Antibody Fv variants against ribosomal protein bS6

The target is small ribosomal subunit protein bS6 from Lentisphaerota: MKKYEAVFILDIRRTDDEGAAFCKEFSELIASLGGTLESTTPMGRRQFTYEIDKRKAGIYFDFVFELETAKVKDIKEKYKLDERILRNLIVIYDRPAATENAPVALNME

The starting Fv, with its heavy chain (HC) and light chain (LC) each numbered sequentially: VH: QVQLVQSGAEVKKPGASVKVSCKASGYKIENYAMNWMRQAPGQGLEWMGWISQFFRMGTYADKFQGRVTFTLDTSISTAYMELSRLRSDDTAVYYCARKLGAALPGPLLYWGQGTLVTVSS VL: DVVMTQSPLSLPVTLGQPASISCRSSQSVLNSNGKNYLHWYLQKPGQSPQLLIYLASNRYSGVPDRFSGSGSGTDFTLKISRVEAEDVGVYYCMQDLHTPTTFGQGTKLEIK

Predicted complex (target, then binder):
Amino acid sequence: MKKYEAVFILDIRRTDDEGAAFCKEFSELIASLGGTLESTTPMGRRQFTYEIDKRKAGIYFDFVFELETAKVKDIKEKYKLDERILRNLIVIYDRPAATENAPVALNME
Amino acid sequence: QVQLVQSGAEVKKPGASVKVSCKASGYKIENYAMNWMRQAPGQGLEWMGWISQFFRMGTYADKFQGRVTFTLDTSISTAYMELSRLRSDDTAVYYCARKLGAALPGPLLYWGQGTLVTVSS
Amino acid sequence: DVVMTQSPLSLPVTLGQPASISCRSSQSVLNSNGKNYLHWYLQKPGQSPQLLIYLASNRYSGVPDRFSGSGSGTDFTLKISRVEAEDVGVYYCMQDLHTPTTFGQGTKLEIK
Repeated sequence: MKKYEAVFILDIRRTDDEGAAFCKEFSELIASLGGTLESTTPMGRRQFTYEIDKRKAGIYFDFVFELETAKVKDIKEKYKLDERILRNLIVIYDRPAATENAPVALNME
Repeated sequence: QVQLVQSGAEVKKPGASVKVSCKASGYKIENYAMNWMRQAPGQGLEWMGWISQFFRMGTYADKFQGRVTFTLDTSISTAYMELSRLRSDDTAVYYCARKLGAALPGPLLYWGQGTLVTVSS
Repeated sequence: DVVMTQSPLSLPVTLGQPASISCRSSQSVLNSNGKNYLHWYLQKPGQSPQLLIYLASNRYSGVPDRFSGSGSGTDFTLKISRVEAEDVGVYYCMQDLHTPTTFGQGTKLEIK
């Protein structure tokens, strides 16, 4: 079990509920994989400096969760072809508890 | 282990520009926002803004809008801050810093050592 | 802009005595997720700022337990239960819920 942070940018044209359904689905996915969702932080609609897929804005969410490292790929596979998602990022969360505070950088696309 | 190493001190005349570099190691700079702050001698900390490749976003504090540019060169893991049309009151130590997490709000954890920029005639 | 007001601005303290620093924000820094986006930093002489307390009350790894943070919304306090010589420096509160990110003016802690 490690702590992870995921950031998702949703397509505003394919998201008509400000991402509520997506957040519920993500919570259910983490639970189904035997993990624990610690927090969800909606960051709202944000303007891009540069376009992503001809979009000028997206809806941003941050999730902090615990999960077995082997299960992180299942998150990536779940969302691989999801057209609601413009970008996502999963990194090891280095906000430490004392014994878990060794920083480990992992970039997962 | 995360480390931010900044370029050395600079002396500039009013009207010139300065470009401060911040080389990161121990993480991929494209995944986290890079924040910039400054601190005039004997004064407090002032936030200048941030840039993020992942978020495709950046923000400049209003005070610096039009004079400051943040860039990233991910091939050499380096962030840059360029400040133009320098004035004597731009004399300060300039810091880069990365947040604890990838989220936009959150504490600044890793700081560069600072770069003194002196603007004098 | 959210104004962060620290008091006192100068804090001479006898070694081994407690110290308390107040930070007040002009707007609430409590987010809808229940977290206060208020952080405390120490800048020791000649050094970069270092994180002490994040999200109002969480000590960062390696920070001694004599440091504690409390408060919510607009009023926050940093306490040092027993001041040591290594605690000398300038303490800043910072909020980053609202753009622009803003710092308090700083509190200079000195051993008298």

All structures and binding effects described here are computed, not measured.

1. Problem: What does lysine in place of HC Ala102, in CDR-H3, do to the starting design, the first parent? Solution: It is predicted to be harmful. The alanine's backbone hydrogen-bonds to target Glu5, whereas the lysine candidate cannot be placed reliably, leaving the cause uncertain.

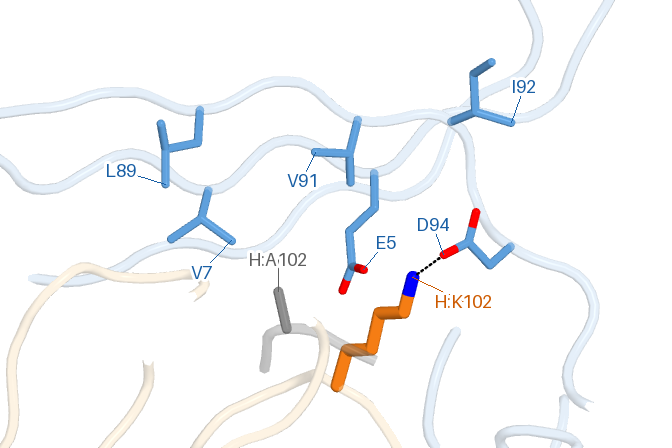
Lysine (orange) in place of HC Ala102 (gray), with target residues including Glu5, Leu89 and Val91 in blue. The close-ups each come from a single predicted structure, whose polar contacts are dashed; some don't hold up in repeat predictions, and the text doesn't count them.

2. Problem: How does alanine in place of HC Phe55, in CDR-H2, fare? Solution: The edit is predicted to be harmless, with no real gain, so the parent stays. Packing against target Val7 and Met43 disappears, but the packing and backbone hydrogen bond with target Tyr60 survive. The binder shifts, and a new backbone hydrogen bond from HC Phe54 to target Arg87 may compensate.

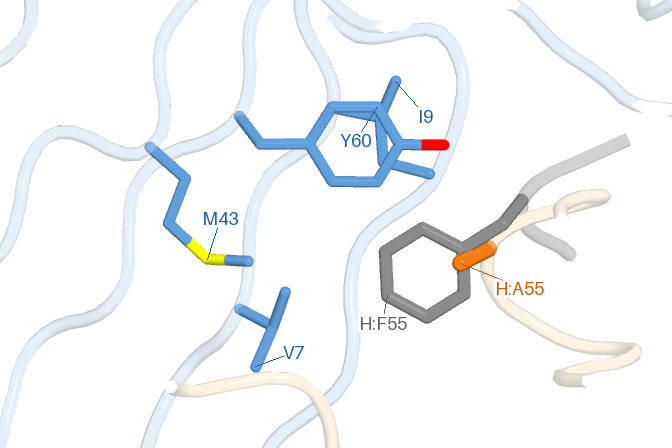
Alanine in place of HC Phe55, with target Val7, Ile9, Met43 and Tyr60.

3. Problem: What about histidine in place of LC Tyr60, in CDR-L2? Solution: Predicted to be harmless but no better, it is not kept. Packing against target Pro96 gives way to a hydrogen bond with target Asp94, and in the shifted complex HC Arg56 pairs its backbone with that of target Tyr50. The trade appears even.

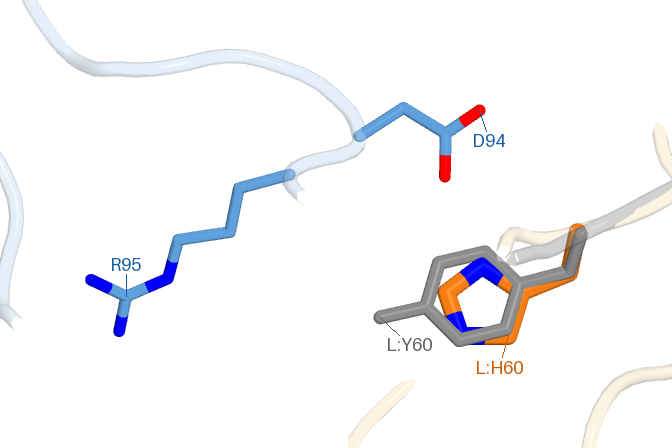
Histidine in place of LC Tyr60, with target Asp94 and Arg95 and the parent overlaid on the new pose.

4. Problem: What follows from aspartate in place of HC Phe54, in CDR-H2? Solution: This is predicted to be very harmful. The phenyl ring lies against the target's strands at Val7, Ile9, Arg87, Asn88 and Leu89. The candidate has no dependable structure, but a short, charged side chain probably suits this largely hydrophobic patch poorly.

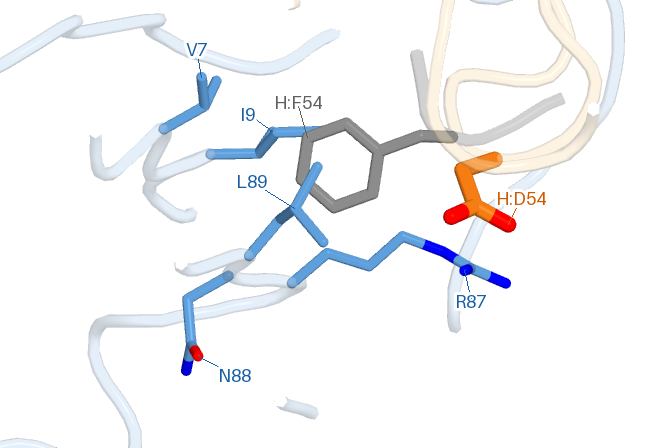
Aspartate in place of HC Phe54, overlaid on the parent's pose, with target Val7, Ile9 and Leu89.

5. Problem: How does a candidate fare with alanine in place of HC Gly58, in CDR-H2, and isoleucine in place of HC Pro105, in CDR-H3? Solution: The pair is predicted to be very helpful, and this becomes the parent. HC Ala58 keeps the backbone hydrogen bond to target Thr49. Where proline only grazes target Met43, isoleucine packs against target Thr41. As the binder shifts, HC Ala103 meets target Met43, HC Met57 leaves target Tyr60, and LC Asn33 moves its hydrogen bond from target Thr41 to the Thr40 backbone while resting against Pro42. Better packing along this strand may explain the gain, though neither edit can be credited alone.

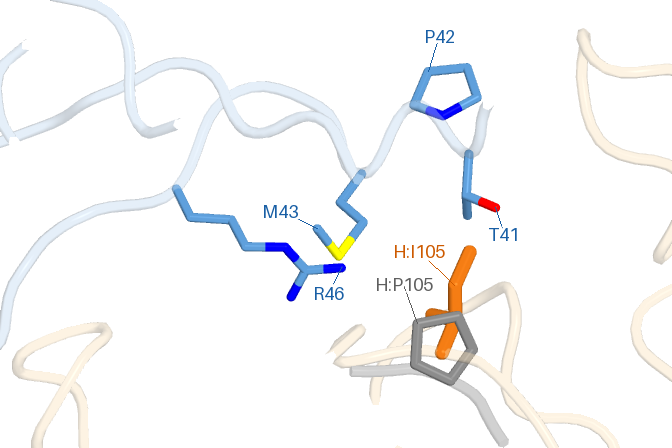
Isoleucine in place of HC Pro105, with target Thr41, Pro42, Met43 and Arg46.

6. Problem: What comes of methionine in place of HC Ala58? Solution: It is predicted to be helpful and is carried forward. The binder moves, but both residues make the same backbone hydrogen bond to target Thr49, so the contacts do not explain the gain.

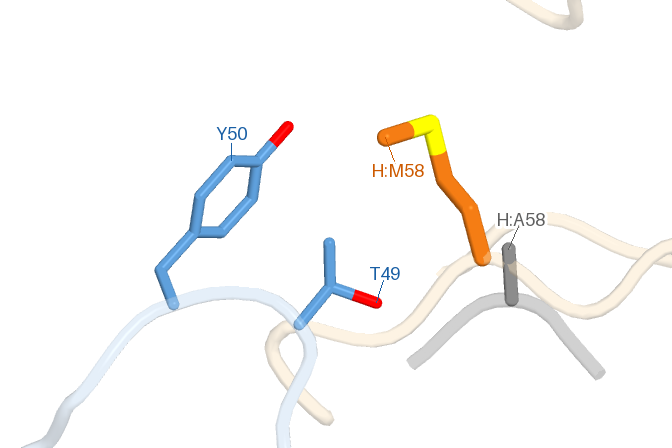
Methionine in place of HC Ala58, with target Thr49 and Tyr50.

7. Problem: How does arginine in place of HC Phe54 compare with the parent? Solution: The prediction is that it is harmful. Of the ring's contacts, only target Leu89 remains, and the backbone hydrogen bond to target Arg87 goes too. A flexible cation is probably a poor cover for a hydrophobic patch beside another arginine. New packing by HC Phe55 and Leu104 does not make up the loss.

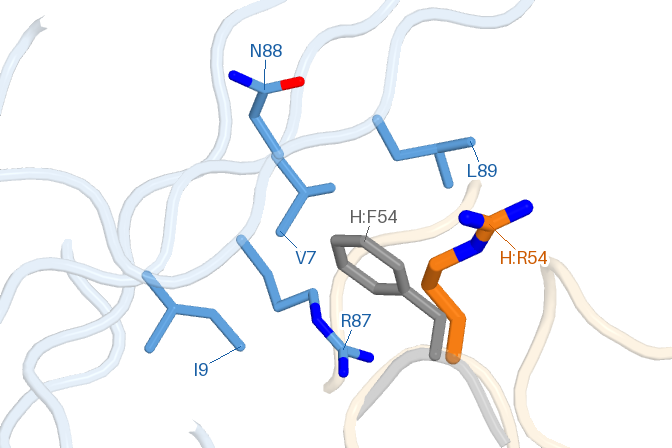
Arginine in place of HC Phe54, with target Val7, Ile9, Arg87 and Leu89.

8. Problem: What about tryptophan in place of HC Phe54? Solution: This edit is predicted to be harmless, without benefit, and the parent stands. Tryptophan preserves the phenylalanine's packing and backbone hydrogen bond, while LC Tyr60 gains contact with target Pro96. The patch seems to accept either aromatic ring.

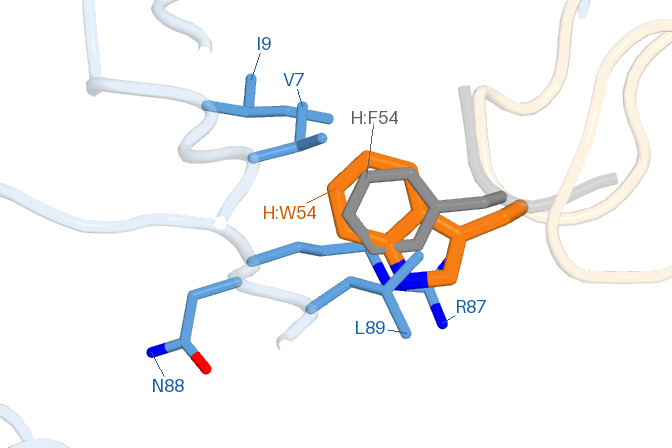
Tryptophan in place of HC Phe54, with target Val7, Ile9, Arg87 and Leu89.

9. Problem: What does isoleucine in place of HC Arg56, in CDR-H2, do? Solution: Predicted to be helpful, it joins the parent. Arginine packs against target Tyr50 and Ile52 but holds its positive charge near target Arg87. Isoleucine keeps that packing and adds target Phe48 and Arg87, retaining the backbone pairing with Thr49 though not with Tyr50. HC Gln53 also gains a backbone hydrogen bond to target Arg87. Less repulsion and fuller nonpolar contact are likely reasons.

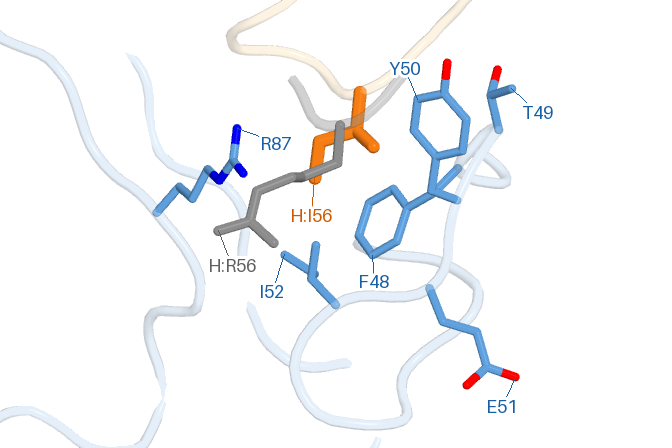
Isoleucine in place of HC Arg56, with target Phe48, Tyr50, Ile52 and Arg87.

10. Problem: What happens with arginine in place of HC Phe54 and glutamate in place of HC Ile56? Solution: Together they are predicted to be very harmful. Arginine again reaches only target Leu89. Glutamate forms a salt bridge with target Arg87 and still touches Ile52, but loses Phe48, Thr49 and Tyr50, and HC Gln53 loses its hydrogen bond. The charge pair apparently cannot repay so much lost contact.

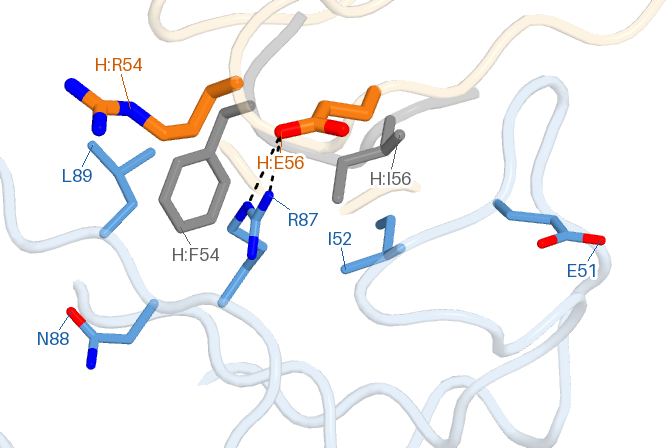
Arginine and glutamate in place of HC Phe54 and Ile56, with target Ile52, Arg87 and Leu89 and the parent overlaid on the new pose.

11. Problem: How do threonine in place of HC Arg98, in CDR-H3, and threonine in place of LC Ser61, in CDR-L2, fare? Solution: The combination is predicted to be very harmful. In the parent, the arginine forms a salt bridge with target Asp94, and the serine just brushes target Pro96 and Ala98. Losing the bridge may matter, but with paired edits and no reliable structure, the cause stays open.

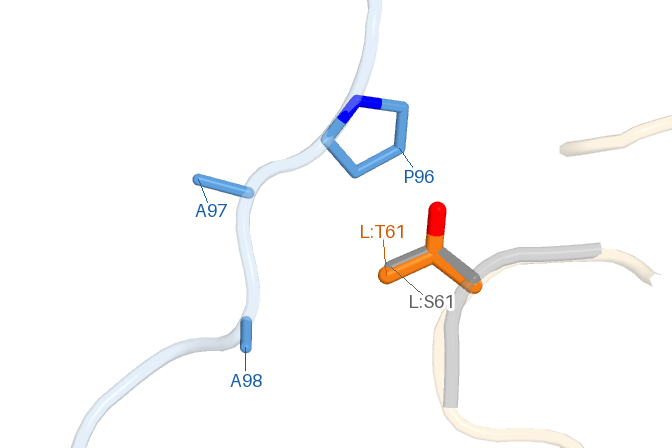
Threonine in place of LC Ser61, overlaid on the parent's pose, with target Pro96, Ala97 and Ala98.

12. Problem: What is the effect of glycine in place of HC Asn31, in CDR-H1? Solution: It is predicted to be harmful. Asparagine rests against target Leu89, whereas glycine only skims target Leu89 and Met108. Removing the side chain probably costs packing and may loosen the loop.

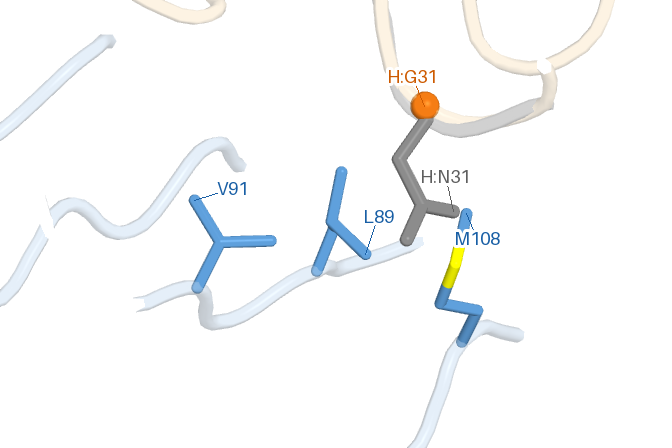
Glycine in place of HC Asn31, with target Leu89, Val91 and Met108.

13. Problem: How does alanine in place of HC Phe55 fare in the current parent? Solution: Here it is predicted to be helpful, and it is kept. The ring's packing against target Val7, Met43 and Tyr60 goes, the backbone hydrogen bond to Tyr60 stays, and the binder shifts so that HC Leu104 meets that tyrosine. The same edit is neutral in candidate 2, so its value seems to depend on the edits adopted since.

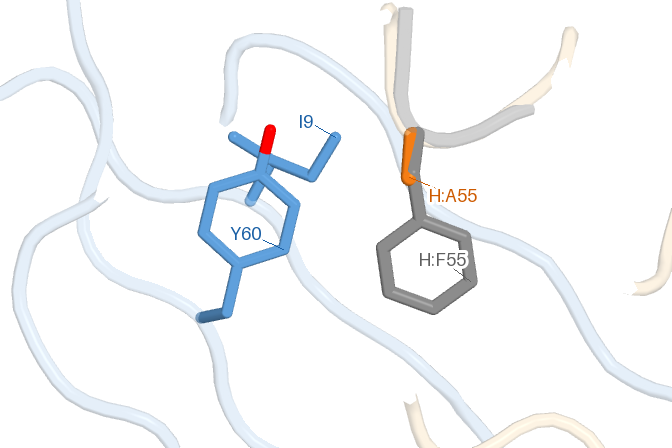
Alanine in place of HC Phe55, with target Ile9 and Tyr60 and the parent overlaid on the new pose.

14. Problem: What comes of leucine in place of HC Met57, in CDR-H2, with lysine in place of HC Ala102? Solution: These edits are predicted to be very harmful. Leucine keeps contact with target Arg46 and adds Tyr60. Lysine keeps the backbone hydrogen bond to target Glu5 and packs against Glu5, Leu89 and Val91. However, the binder shifts, HC Gln53 and Ala103 lose their hydrogen bonds to target Arg87 and Glu5, and HC Phe54 leaves target Ile9. Lysine's bulk may displace its neighbours, which would fit candidate 1, though leucine's share is unknown.

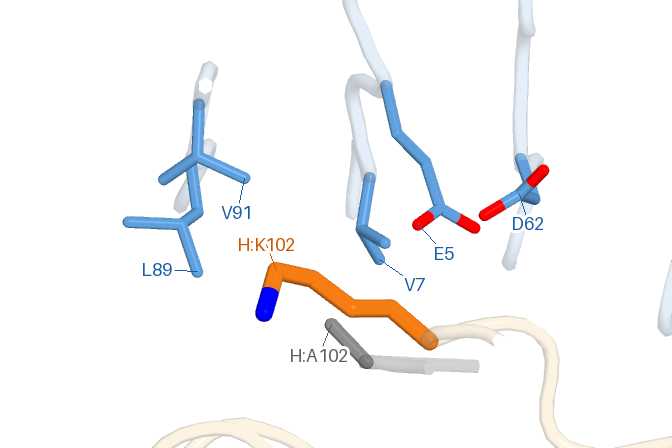
Lysine in place of HC Ala102, with target Glu5, Val7, Asp62, Leu89 and Val91.

15. Problem: What does tyrosine in place of HC Met57 do? Solution: It is predicted to be harmful, so methionine stays. Both side chains lie against target Arg46, and although the binder moves, the contacts offer no clear reason.

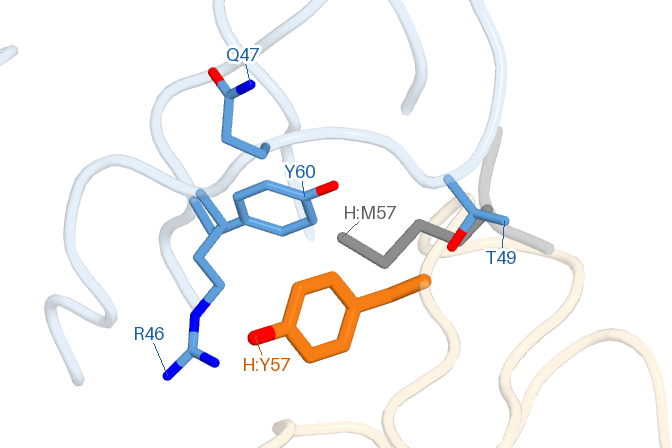
Tyrosine in place of HC Met57, with target Arg46, Gln47, Thr49 and Tyr60.

The best of the series is candidate 13, which carries HC Ala55, Ile56, Met58 and Ile105 and is predicted to bind far better than the start: VH: QVQLVQSGAEVKKPGASVKVSCKASGYKIENYAMNWMRQAPGQGLEWMGWISQFAIMMTYADKFQGRVTFTLDTSISTAYMELSRLRSDDTAVYYCARKLGAALIGPLLYWGQGTLVTVSS VL: DVVMTQSPLSLPVTLGQPASISCRSSQSVLNSNGKNYLHWYLQKPGQSPQLLIYLASNRYSGVPDRFSGSGSGTDFTLKISRVEAEDVGVYYCMQDLHTPTTFGQGTKLEIK

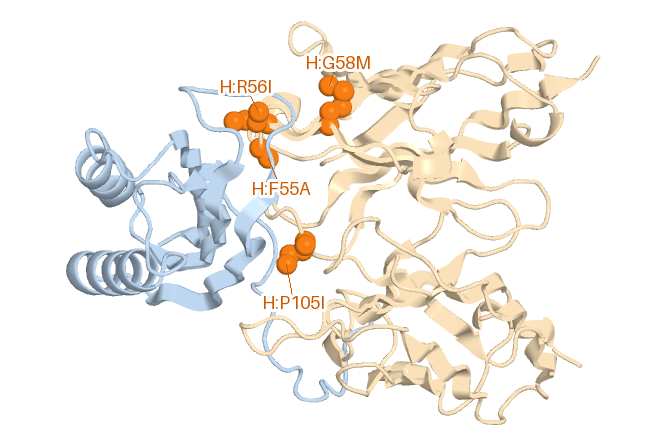
The final complex, with the target pale blue, the binder pale orange and the side chains that differ from the start as orange spheres.

The predictions favor an interface carried by CDR-H2 and CDR-H3. In CDR-H2, they favor an aromatic ring at HC 54 over target Val7, Ile9 and Leu89, and a nonpolar side chain such as isoleucine at HC 56 among target Phe48, Tyr50, Ile52 and Arg87. Methionine does best of the residues tried at HC 57 and 58, and alanine is preferred at HC 55 once the other retained edits are present.

In CDR-H3, the favored design keeps small HC Ala102 and Ala103, whose backbones bond to target Glu5, and sets hydrophobic HC Leu104 and Ile105 around target Met43. The predictions argue against charge at HC 54 or 56, lysine at HC 102, tyrosine at HC 57 and glycine at HC 31. Less certainly, they also favor leaving HC Arg98 and LC Ser61 as they are.